# A nanobody against a strand and helix of a bacterial toxin

A glutamine on one helix of the target, a toxin from Pseudomonadota, meets three residues of the starting nanobody's CDR2 loop and forms hydrogen bonds with two of them. Nearby, CDR3 lies along the toxin's N-terminal strand. All structures and binding effects described here are computed, and none has been measured.

Toxin sequence: MKAFVFSPAAEEDLDSIWDYAVENWGQRQAERYIRMIQDTVIGLTDGTQPSQSAQHVRSGYRKVLVGTHVIFFKEDEHLIDLIRILHQRMDPSYHLNEH

Starting nanobody (VHH): QWQLVESGGGLVQAGGSLRLSCTASGFTVGRGNVGWYRQTAGNEREWVAFIYIFDDSKYADSVKGRFTISRDNAKNTVYLQMNSLKPEDTAVYYCAALTYSADDDDSPKIYWGQGTPVTVSS

The two are predicted to dock like this:
């Protein structure tokens, strides 16, 4: 089972998702949504969650859709590095270059 | 400087219990970046338990139902409650945290504590 870490930018993305979800859906639904993101990440760590190449956006990157967001990450033998969590309508080329 | 300090290890008879503690200084033990590992002589460290957002947790099959991970964010501390201990649980127990290094170009690193020895006698 691999470990995972949120980059500083991914931590900010998660905070923004939480704030939006609480404002628009309430705390209970926001918590369910964040748990869905977490369960997807845990599935990446144990190999049960399929993912896709994102090399057209950035070499070495992978992506996975969860709800209305896309998780962009890198992976090695021991670690899942969570780079960004972007809304599916955002341009990943623009937002990944912010970091 | 970043430190993880484990405590609570010792000698215990099979069937007994121990509670391990891991206290972080220099960084916050928070969202989903902390776990426990163990190592026997001559072997690689093996994963034991992780704690995640909302205190959700996962365990290795060998410890499910016997070990419980928890945390107290006010004390910046993570715990491993070990019940129904077996001789096979004899190991040095390490806590680990993953974080981005301030000294590197946003590269994540795994930080380890010094380890706390646990011996379970038959």
């Amino acid at each position: 089972m691999k470990a995972f870490v949120f980059s500083p930018a991914a931590e900010e993305d998660l905070d923004s998702i939480w704030d939006y979800a609480v404002e628009n859906w309430g705390q209970r639904q926001a918590e369910r949504y964040i748990r869905m993101i977490q369960d997807t990440v845990i599935g990446l760590t144990d190999g049960t969650q399929p993912s896709q190449s994102a090399q057209h956006v950035r070499s070495g990157y992978r992506k996975v859709l969860v709800g209305t967001h896309v998780i962009f990450f890198k992976e090695d033998e021991h670690l899942i590095d969570l780079i960004r969590i972007l809304h599916q309508r955002m341009d990943p080329s623009y937002h990944l270059n912010e970091h | 400087q970043w430190q993880l300090v484990e405590s609570g290890g010792g000698l215990v008879q099979a069937g007994g219990s121990l509670r391990l503690s891991c206290t972080a200084s220099g960084f916050t033990v928070g969202r989903g970046n902390v776990g426990w590992y163990r190592q026997t002589a001559g072997n690689e460290r093996e994963w034991v338990a992780f704690i995640y957002i909302f205190d959700d947790s996962k365990y290795a099959d060998s410890v499910k139902g016997r070990f419980t991970i928890s945390r107290d964010n006010a004390k910046n501390t993570v715990y491993l409650q070990m019940n129904s201990l077996k001789p096979e649980d004899t190991a040095v127990y390490y806590c680990a945290a993953l974080t981005y290094s301030a000294d590197d170009d946003d590269s994540p690193k795994i930080y380890w504590g010094q380890g706390t020895p646990v011996t379970v006698s038959s």

Numbering is sequential along each chain and follows no antibody scheme. Each step makes substitutions in the baseline, the best nanobody so far.

## CDR2 and the neighbouring loops

Step 1 makes Phe50Trp/Asp56Ser. Phe50 rests on toxin Ala3, while Asp56 forms a salt bridge with toxin Arg35 and a hydrogen bond with that central glutamine, Gln38. The pair is predicted to impair binding. Trp50 keeps the alanine contact and Ser56 hydrogen-bonds to both helix residues, so the lost charge pairing may be the cost.

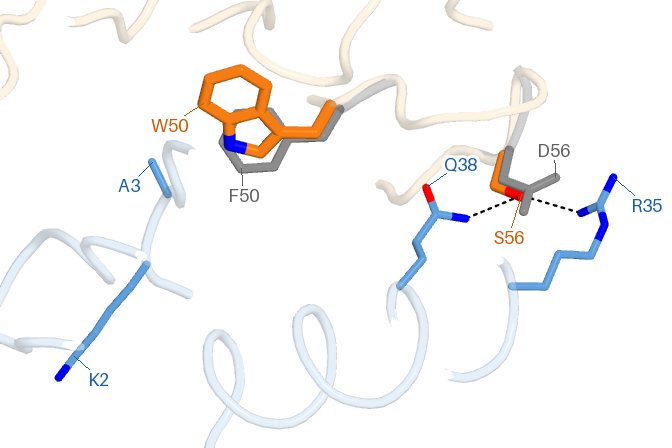
Phe50Trp/Asp56Ser, with old side chains gray, new ones orange, and toxin Ala3, Arg35 and Gln38 blue. Only one of the repeated predictions is pictured each time, with dashes for its possible hydrogen bonds; only those that persist from model to model count as bonds in the text.

In step 2, Asn33His/Tyr100Arg replaces an asparagine that grazes toxin Phe4 and a tyrosine that covers toxin Val5, Ser7 and Pro8 and hydrogen-bonds to Asp81. Computed binding goes down sharply. No reliable complex emerges, though arginine may be a poor substitute for a flat ring here.

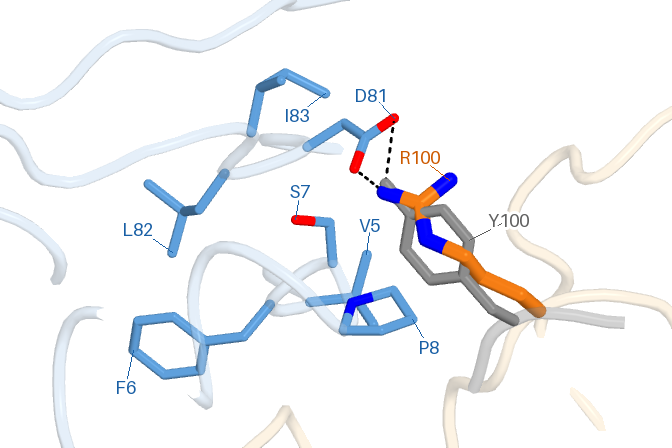
Tyr100Arg beside toxin Val5, Ser7, Pro8 and Asp81.

Step 3, Phe50Tyr/Phe54Met, changes the ring on toxin Ala3 and the ring against toxin Trp18, Glu31, Ile34 and Arg35. It is predicted to impair binding severely. The nanobody's placement becomes uncertain, and either the added hydroxyl or the lost ring could be responsible.

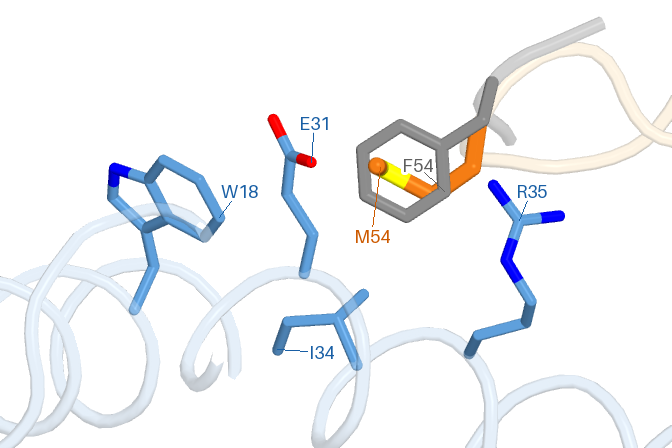
Phe54Met with toxin Trp18, Glu31, Ile34 and Arg35.

Step 4 introduces Ile53Leu/Lys58Arg. Ile53 touches toxin Ile34 and Gln38, and Lys58 touches toxin Met1. Computed binding goes up, and both substitutions enter the baseline. Leu53 loses the isoleucine contact but keeps its backbone hydrogen bond to toxin Gln38. Arg58 additionally reaches toxin Ile42 and forms a salt bridge with Asp39, a plausible source of the gain, although the nanobody's Asp56 now sits near that same negative charge.

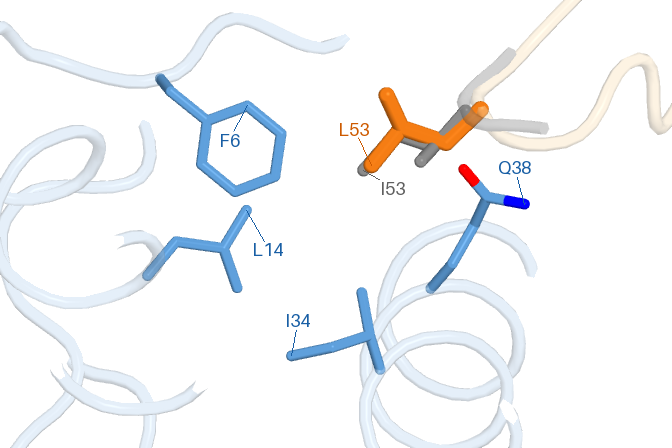
Ile53Leu near toxin Phe6, Leu14, Ile34 and Gln38.

## The rings facing the helix

Step 5 is Phe54Trp/Thr99Ala. Phe54 lies against toxin Glu31, Ile34 and Arg35, whereas Thr99 only brushes toxin Val5. Together the substitutions are predicted to impair binding greatly. The complex cannot be modelled with confidence; tryptophan may be too bulky for this patch of helix.

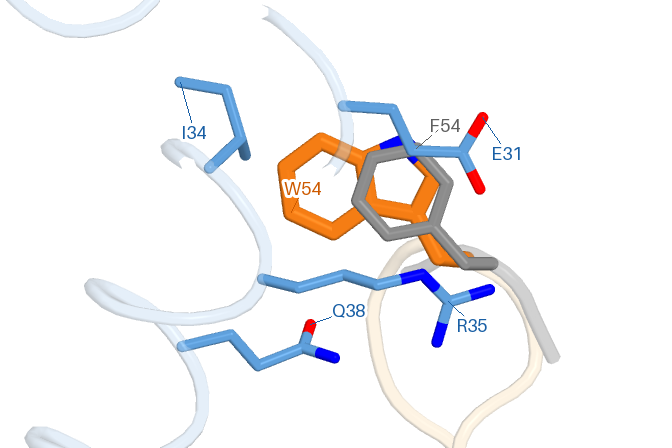
Phe54Trp, laid onto the earlier design's pose, with toxin Glu31, Ile34, Arg35 and Gln38.

Asn33Gln/Phe54Leu, in step 6, alters the same ring along with Asn33, which in this baseline contacts toxin Phe4 and hydrogen-bonds to its backbone. Computed binding goes down steeply. Gln33 keeps the bond and adds toxin Ala3, and Leu54 meets the same helix residues as before. Despite some shifts elsewhere, the contacts do not explain the loss, although leucine may fill the space less closely.

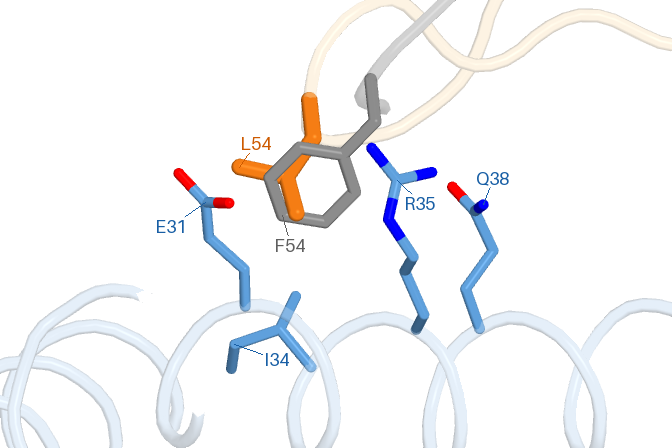
Phe54Leu against toxin Glu31, Ile34, Arg35 and Gln38.

In step 7, Tyr52Met/Arg58Asn replaces the ring spanning toxin Phe4, Gln38 and Ile42 and the arginine paired with toxin Asp39. This is predicted to impair binding badly, and no dependable pose results. Removing a broad packing surface and a salt bridge together probably leaves CDR2 poorly anchored.

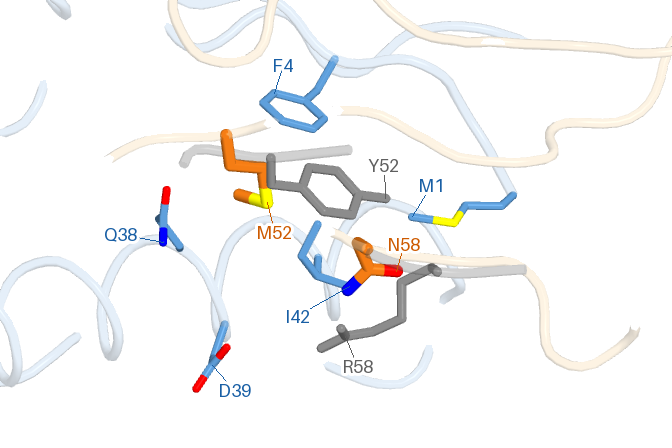
Tyr52Met/Arg58Asn among toxin Met1, Phe4, Gln38, Asp39 and Ile42.

Step 8, Phe54Val/Pro108His, changes the ring on toxin Glu31, Ile34 and Arg35 and a CDR3 proline seated on toxin Val5, Leu79 and Asp81. Computed binding goes far down, with the docking left unresolved. Valine may be too short for the helix contact, or histidine too large for the proline's place.

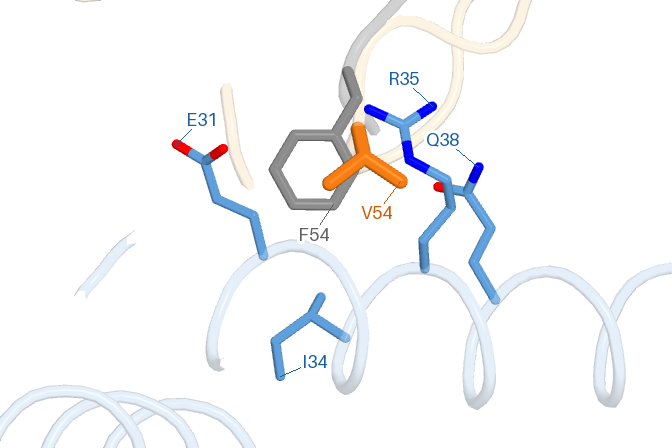
Phe54Val facing toxin Glu31, Ile34, Arg35 and Gln38.

Step 9 makes Tyr52Ile/Pro108Asn, replacing that proline and the tyrosine on toxin Phe4, Gln38 and Ile42. The combination is predicted to impair binding heavily. Without a trustworthy structure, one can only suggest that a branched chain and a polar amide reproduce the two rings' packing poorly.

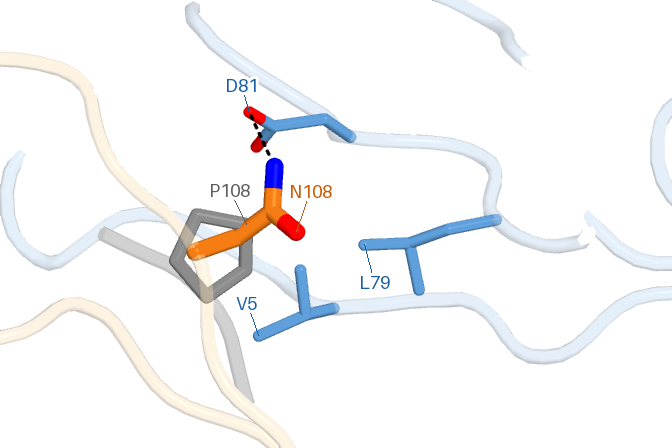
Pro108Asn beside toxin Val5, Leu79 and Asp81.

## Along the N-terminal strand

Step 10 is Asn33Tyr/Tyr100Phe. Asn33 bonds to the backbone of toxin Phe4, and Tyr100 runs along toxin Val5 to Pro8 while bonding to Asp81. Computed binding goes down by a wide margin, and no clear binding mode remains. A ring at position 33 may crowd the strand, and phenylalanine lacks the hydroxyl for the aspartate.

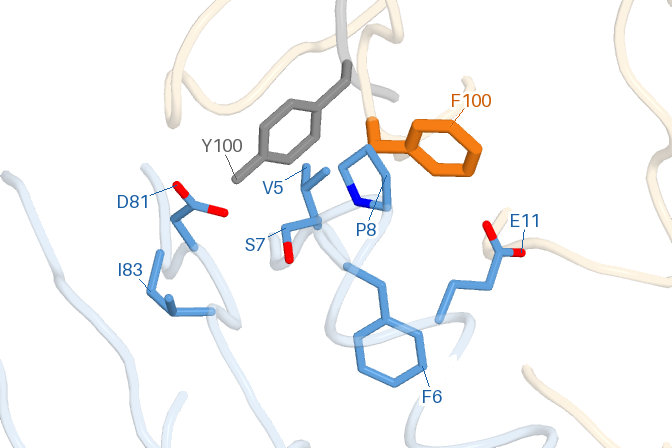
Tyr100Phe with toxin Val5 to Pro8, Glu11 and Asp81.

In step 11, Asn33Val/Tyr100Thr replaces the same two hydrogen-bonding residues. It is predicted to impair binding, though less drastically. Val33 touches toxin Phe4 without the backbone bond, and Thr100 merely skims the toxin and no longer bonds to its Asp81. The lost bonds and thinner packing are likely causes.

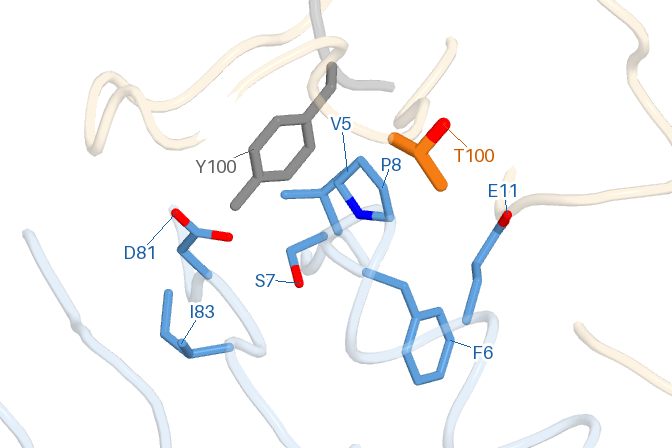
Tyr100Thr near toxin Val5 to Pro8, Asp81 and Ile83.

Step 12 introduces Gly30Arg/Leu98Pro. Gly30 has no lasting contact with the toxin, and Leu98 rests on toxin Ala3. The pair is predicted to improve binding and is carried forward. Arg30 also lacks a steady partner, while Pro98 touches toxin Ala3 and Phe4. Elsewhere, nanobody Asn33 gains toxin Ala3, and nanobody Tyr37 and Phe50 engage toxin Met1. Proline may shape CDR3 so that the strand settles closer.

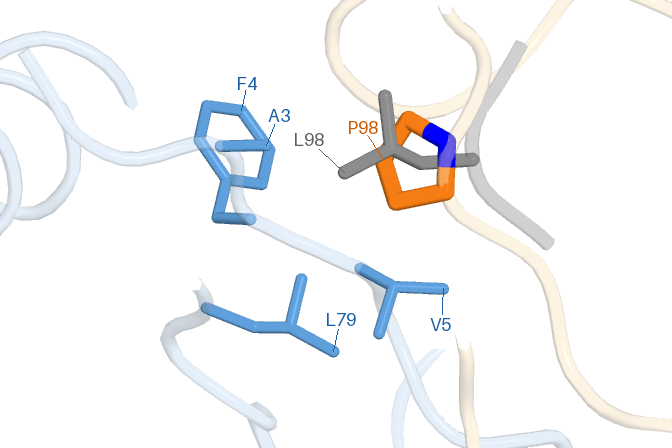
Leu98Pro alongside toxin Ala3, Phe4, Val5 and Leu79.

Tyr52Thr/Ile110Tyr, in step 13, changes the ring on toxin Phe4, Gln38 and Ile42 and an isoleucine touching toxin His78. Computed binding goes down markedly. Thr52 retains only toxin Phe4, and Tyr110 meets toxin Ala3 instead of the histidine. Threonine appears too short to span strand and helix, though its effect is not isolated.

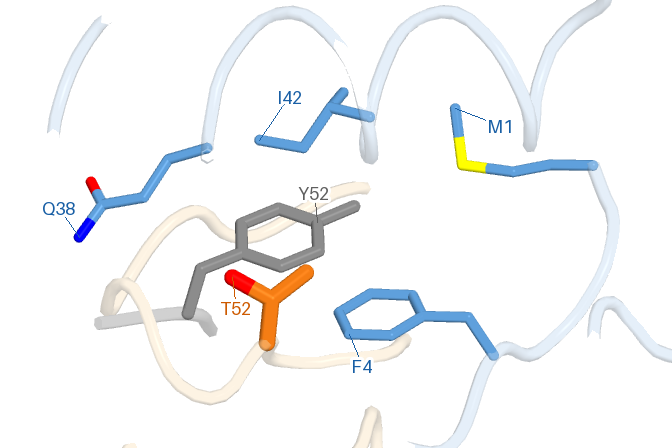
Tyr52Thr with toxin Met1, Phe4, Gln38 and Ile42.

Step 14 makes Gly32Pro/Asn33Gln. Gly32 scarcely reaches toxin Phe4 and Phe6; Asn33 contacts toxin Ala3 and Phe4 and bonds to the latter's backbone. Computed binding goes up, making this the baseline. Pro32 sits against both toxin rings and Gln33 preserves the asparagine's contacts. Added nonpolar packing and a stiffer CDR1 may outweigh several losses, including a salt bridge from nanobody Arg31 to toxin Asp15. Glutamine's acceptance here also points to Phe54Leu as the likelier problem in step 6.

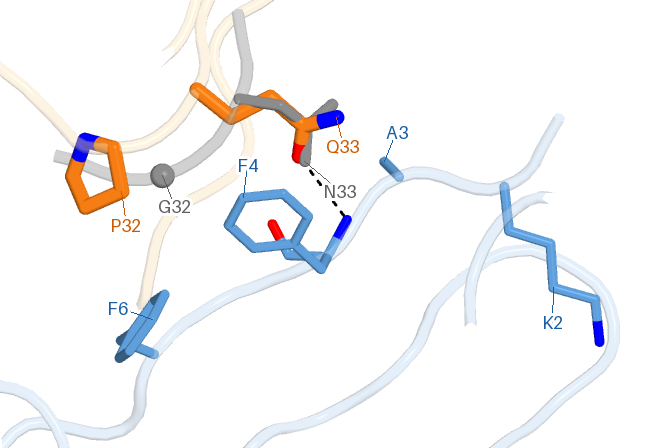
Gly32Pro/Asn33Gln beside toxin Lys2, Ala3, Phe4 and Phe6.

## The helix face and the CDR3 patch

In step 15, Phe54Met/Asp56Phe replaces the ring on toxin Glu31, Ile34 and Arg35 and the aspartate bonded to toxin Arg35 and Gln38. It is predicted to impair binding strongly. Met54 loses the arginine contact, Phe56 lies on toxin Arg35 and Ile42 without polar bonds, and nanobody Arg58 trades toxin Asp39 for Asp46. Removing the like-charge pairing apparently cannot offset this disruption.

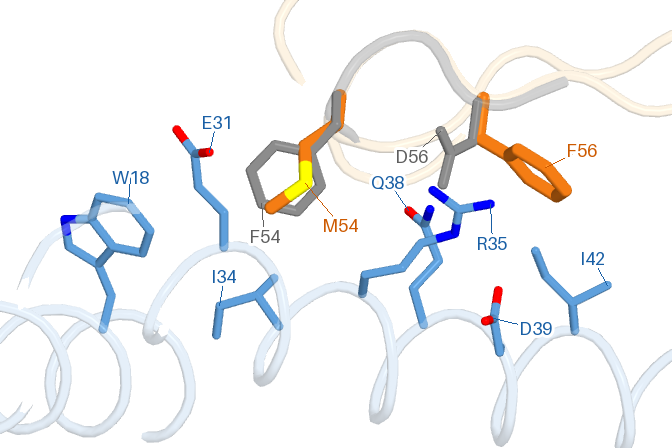
Phe54Met/Asp56Phe along toxin Glu31, Ile34, Arg35, Gln38, Asp39 and Ile42.

Step 16 is Leu53Phe/Tyr100Asp. Leu53 contacts toxin Gln38, and Tyr100 covers toxin Val5 to Pro8 and Asp81. Computed binding goes down sharply. Phe53 adds toxin Phe6 and Leu14, but Asp100 makes only glancing contact. Lost ring packing, perhaps with repulsion from toxin Asp81, probably dominates.

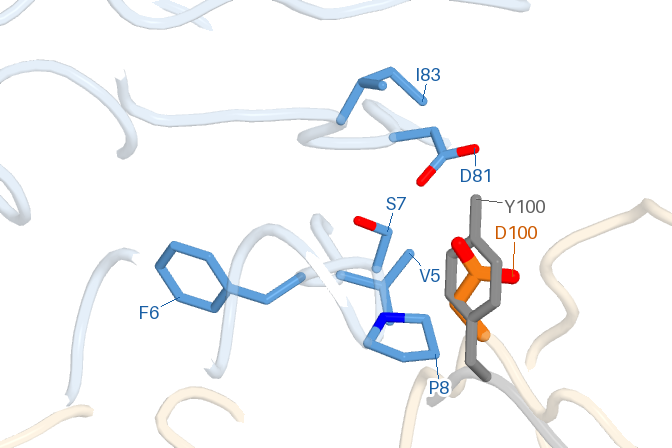
Tyr100Asp near toxin Val5 to Pro8, Asp81 and Ile83.

Step 17, Thr99Gly/Ala102Pro, alters a threonine that brushes toxin Val5 and an alanine with no persistent toxin contact. Computed binding is essentially unchanged, and the baseline stays. The new residues are equally peripheral, suggesting that neither side chain contributes much.

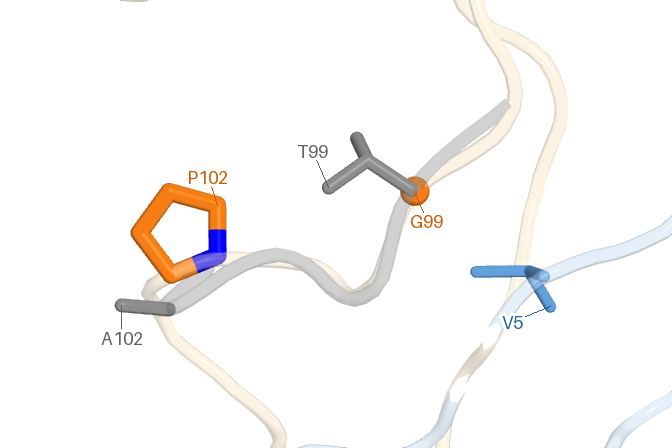
Thr99Gly/Ala102Pro with toxin Val5.

Step 18 makes Arg58Tyr/Tyr100Phe. Arg58 touches toxin Met1 and Ile42 and pairs with Asp39, while Tyr100 lies along the strand and bonds to toxin Asp81. The substitutions are predicted to impair binding severely. Tyr58 bonds to toxin Gln38 but forms no salt bridge, and Phe100 keeps toxin Val5, Ser7 and Pro8 but loses Phe6 and Asp81. Giving up both aspartate partners is a likely reason.

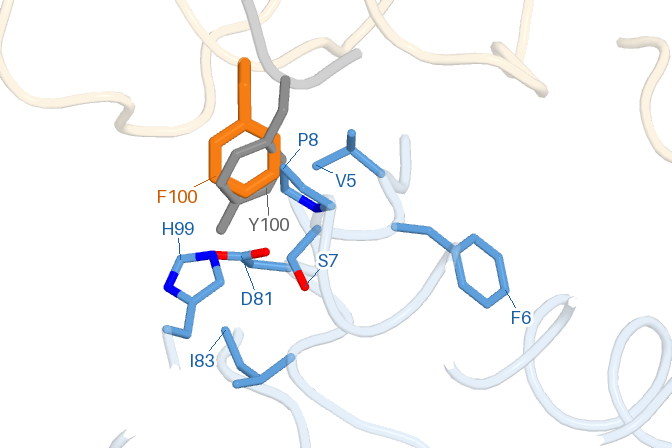
Tyr100Phe against toxin Val5 to Pro8, Asp81 and Ile83.

## The interface as a whole

The best design is the baseline from step 14, carrying Gly30Arg/Gly32Pro/Asn33Gln/Ile53Leu/Lys58Arg/Leu98Pro. Its interface is confidently modelled, and it is predicted to bind far better than the starting nanobody.

Final sequence: QWQLVESGGGLVQAGGSLRLSCTASGFTVRRPQVGWYRQTAGNEREWVAFIYLFDDSRYADSVKGRFTISRDNAKNTVYLQMNSLKPEDTAVYYCAAPTYSADDDDSPKIYWGQGTPVTVSS

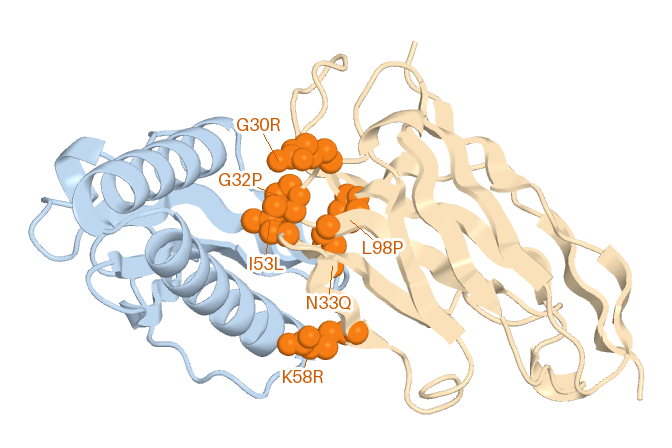
The final complex, with the toxin pale blue, the nanobody pale orange, and side chains that differ from the start as orange spheres.

The predictions favor a binder with three aromatic anchors: Tyr52 spanning toxin Phe4, Gln38 and Ile42, Phe54 on toxin Glu31, Ile34 and Arg35, and Tyr100 along the N-terminal strand with its hydroxyl at toxin Asp81. On the helix they favor complementary charges, Asp56 for toxin Arg35 and Arg58 for toxin Asp39, together with the backbone bond from Leu53 to toxin Gln38. Along the strand they favor compact prolines at binder positions 32, 98 and 108, and an amide at 33 that bonds to the backbone of toxin Phe4.

Because substitutions come in pairs, these individual roles remain inferences. Binder positions 99 and 102 appear tolerant, but every variant that replaces an aromatic anchor, even with another ring, has lower computed binding. The predictions argue against resizing those rings, removing the Tyr100 hydroxyl or giving up either salt bridge to the helix.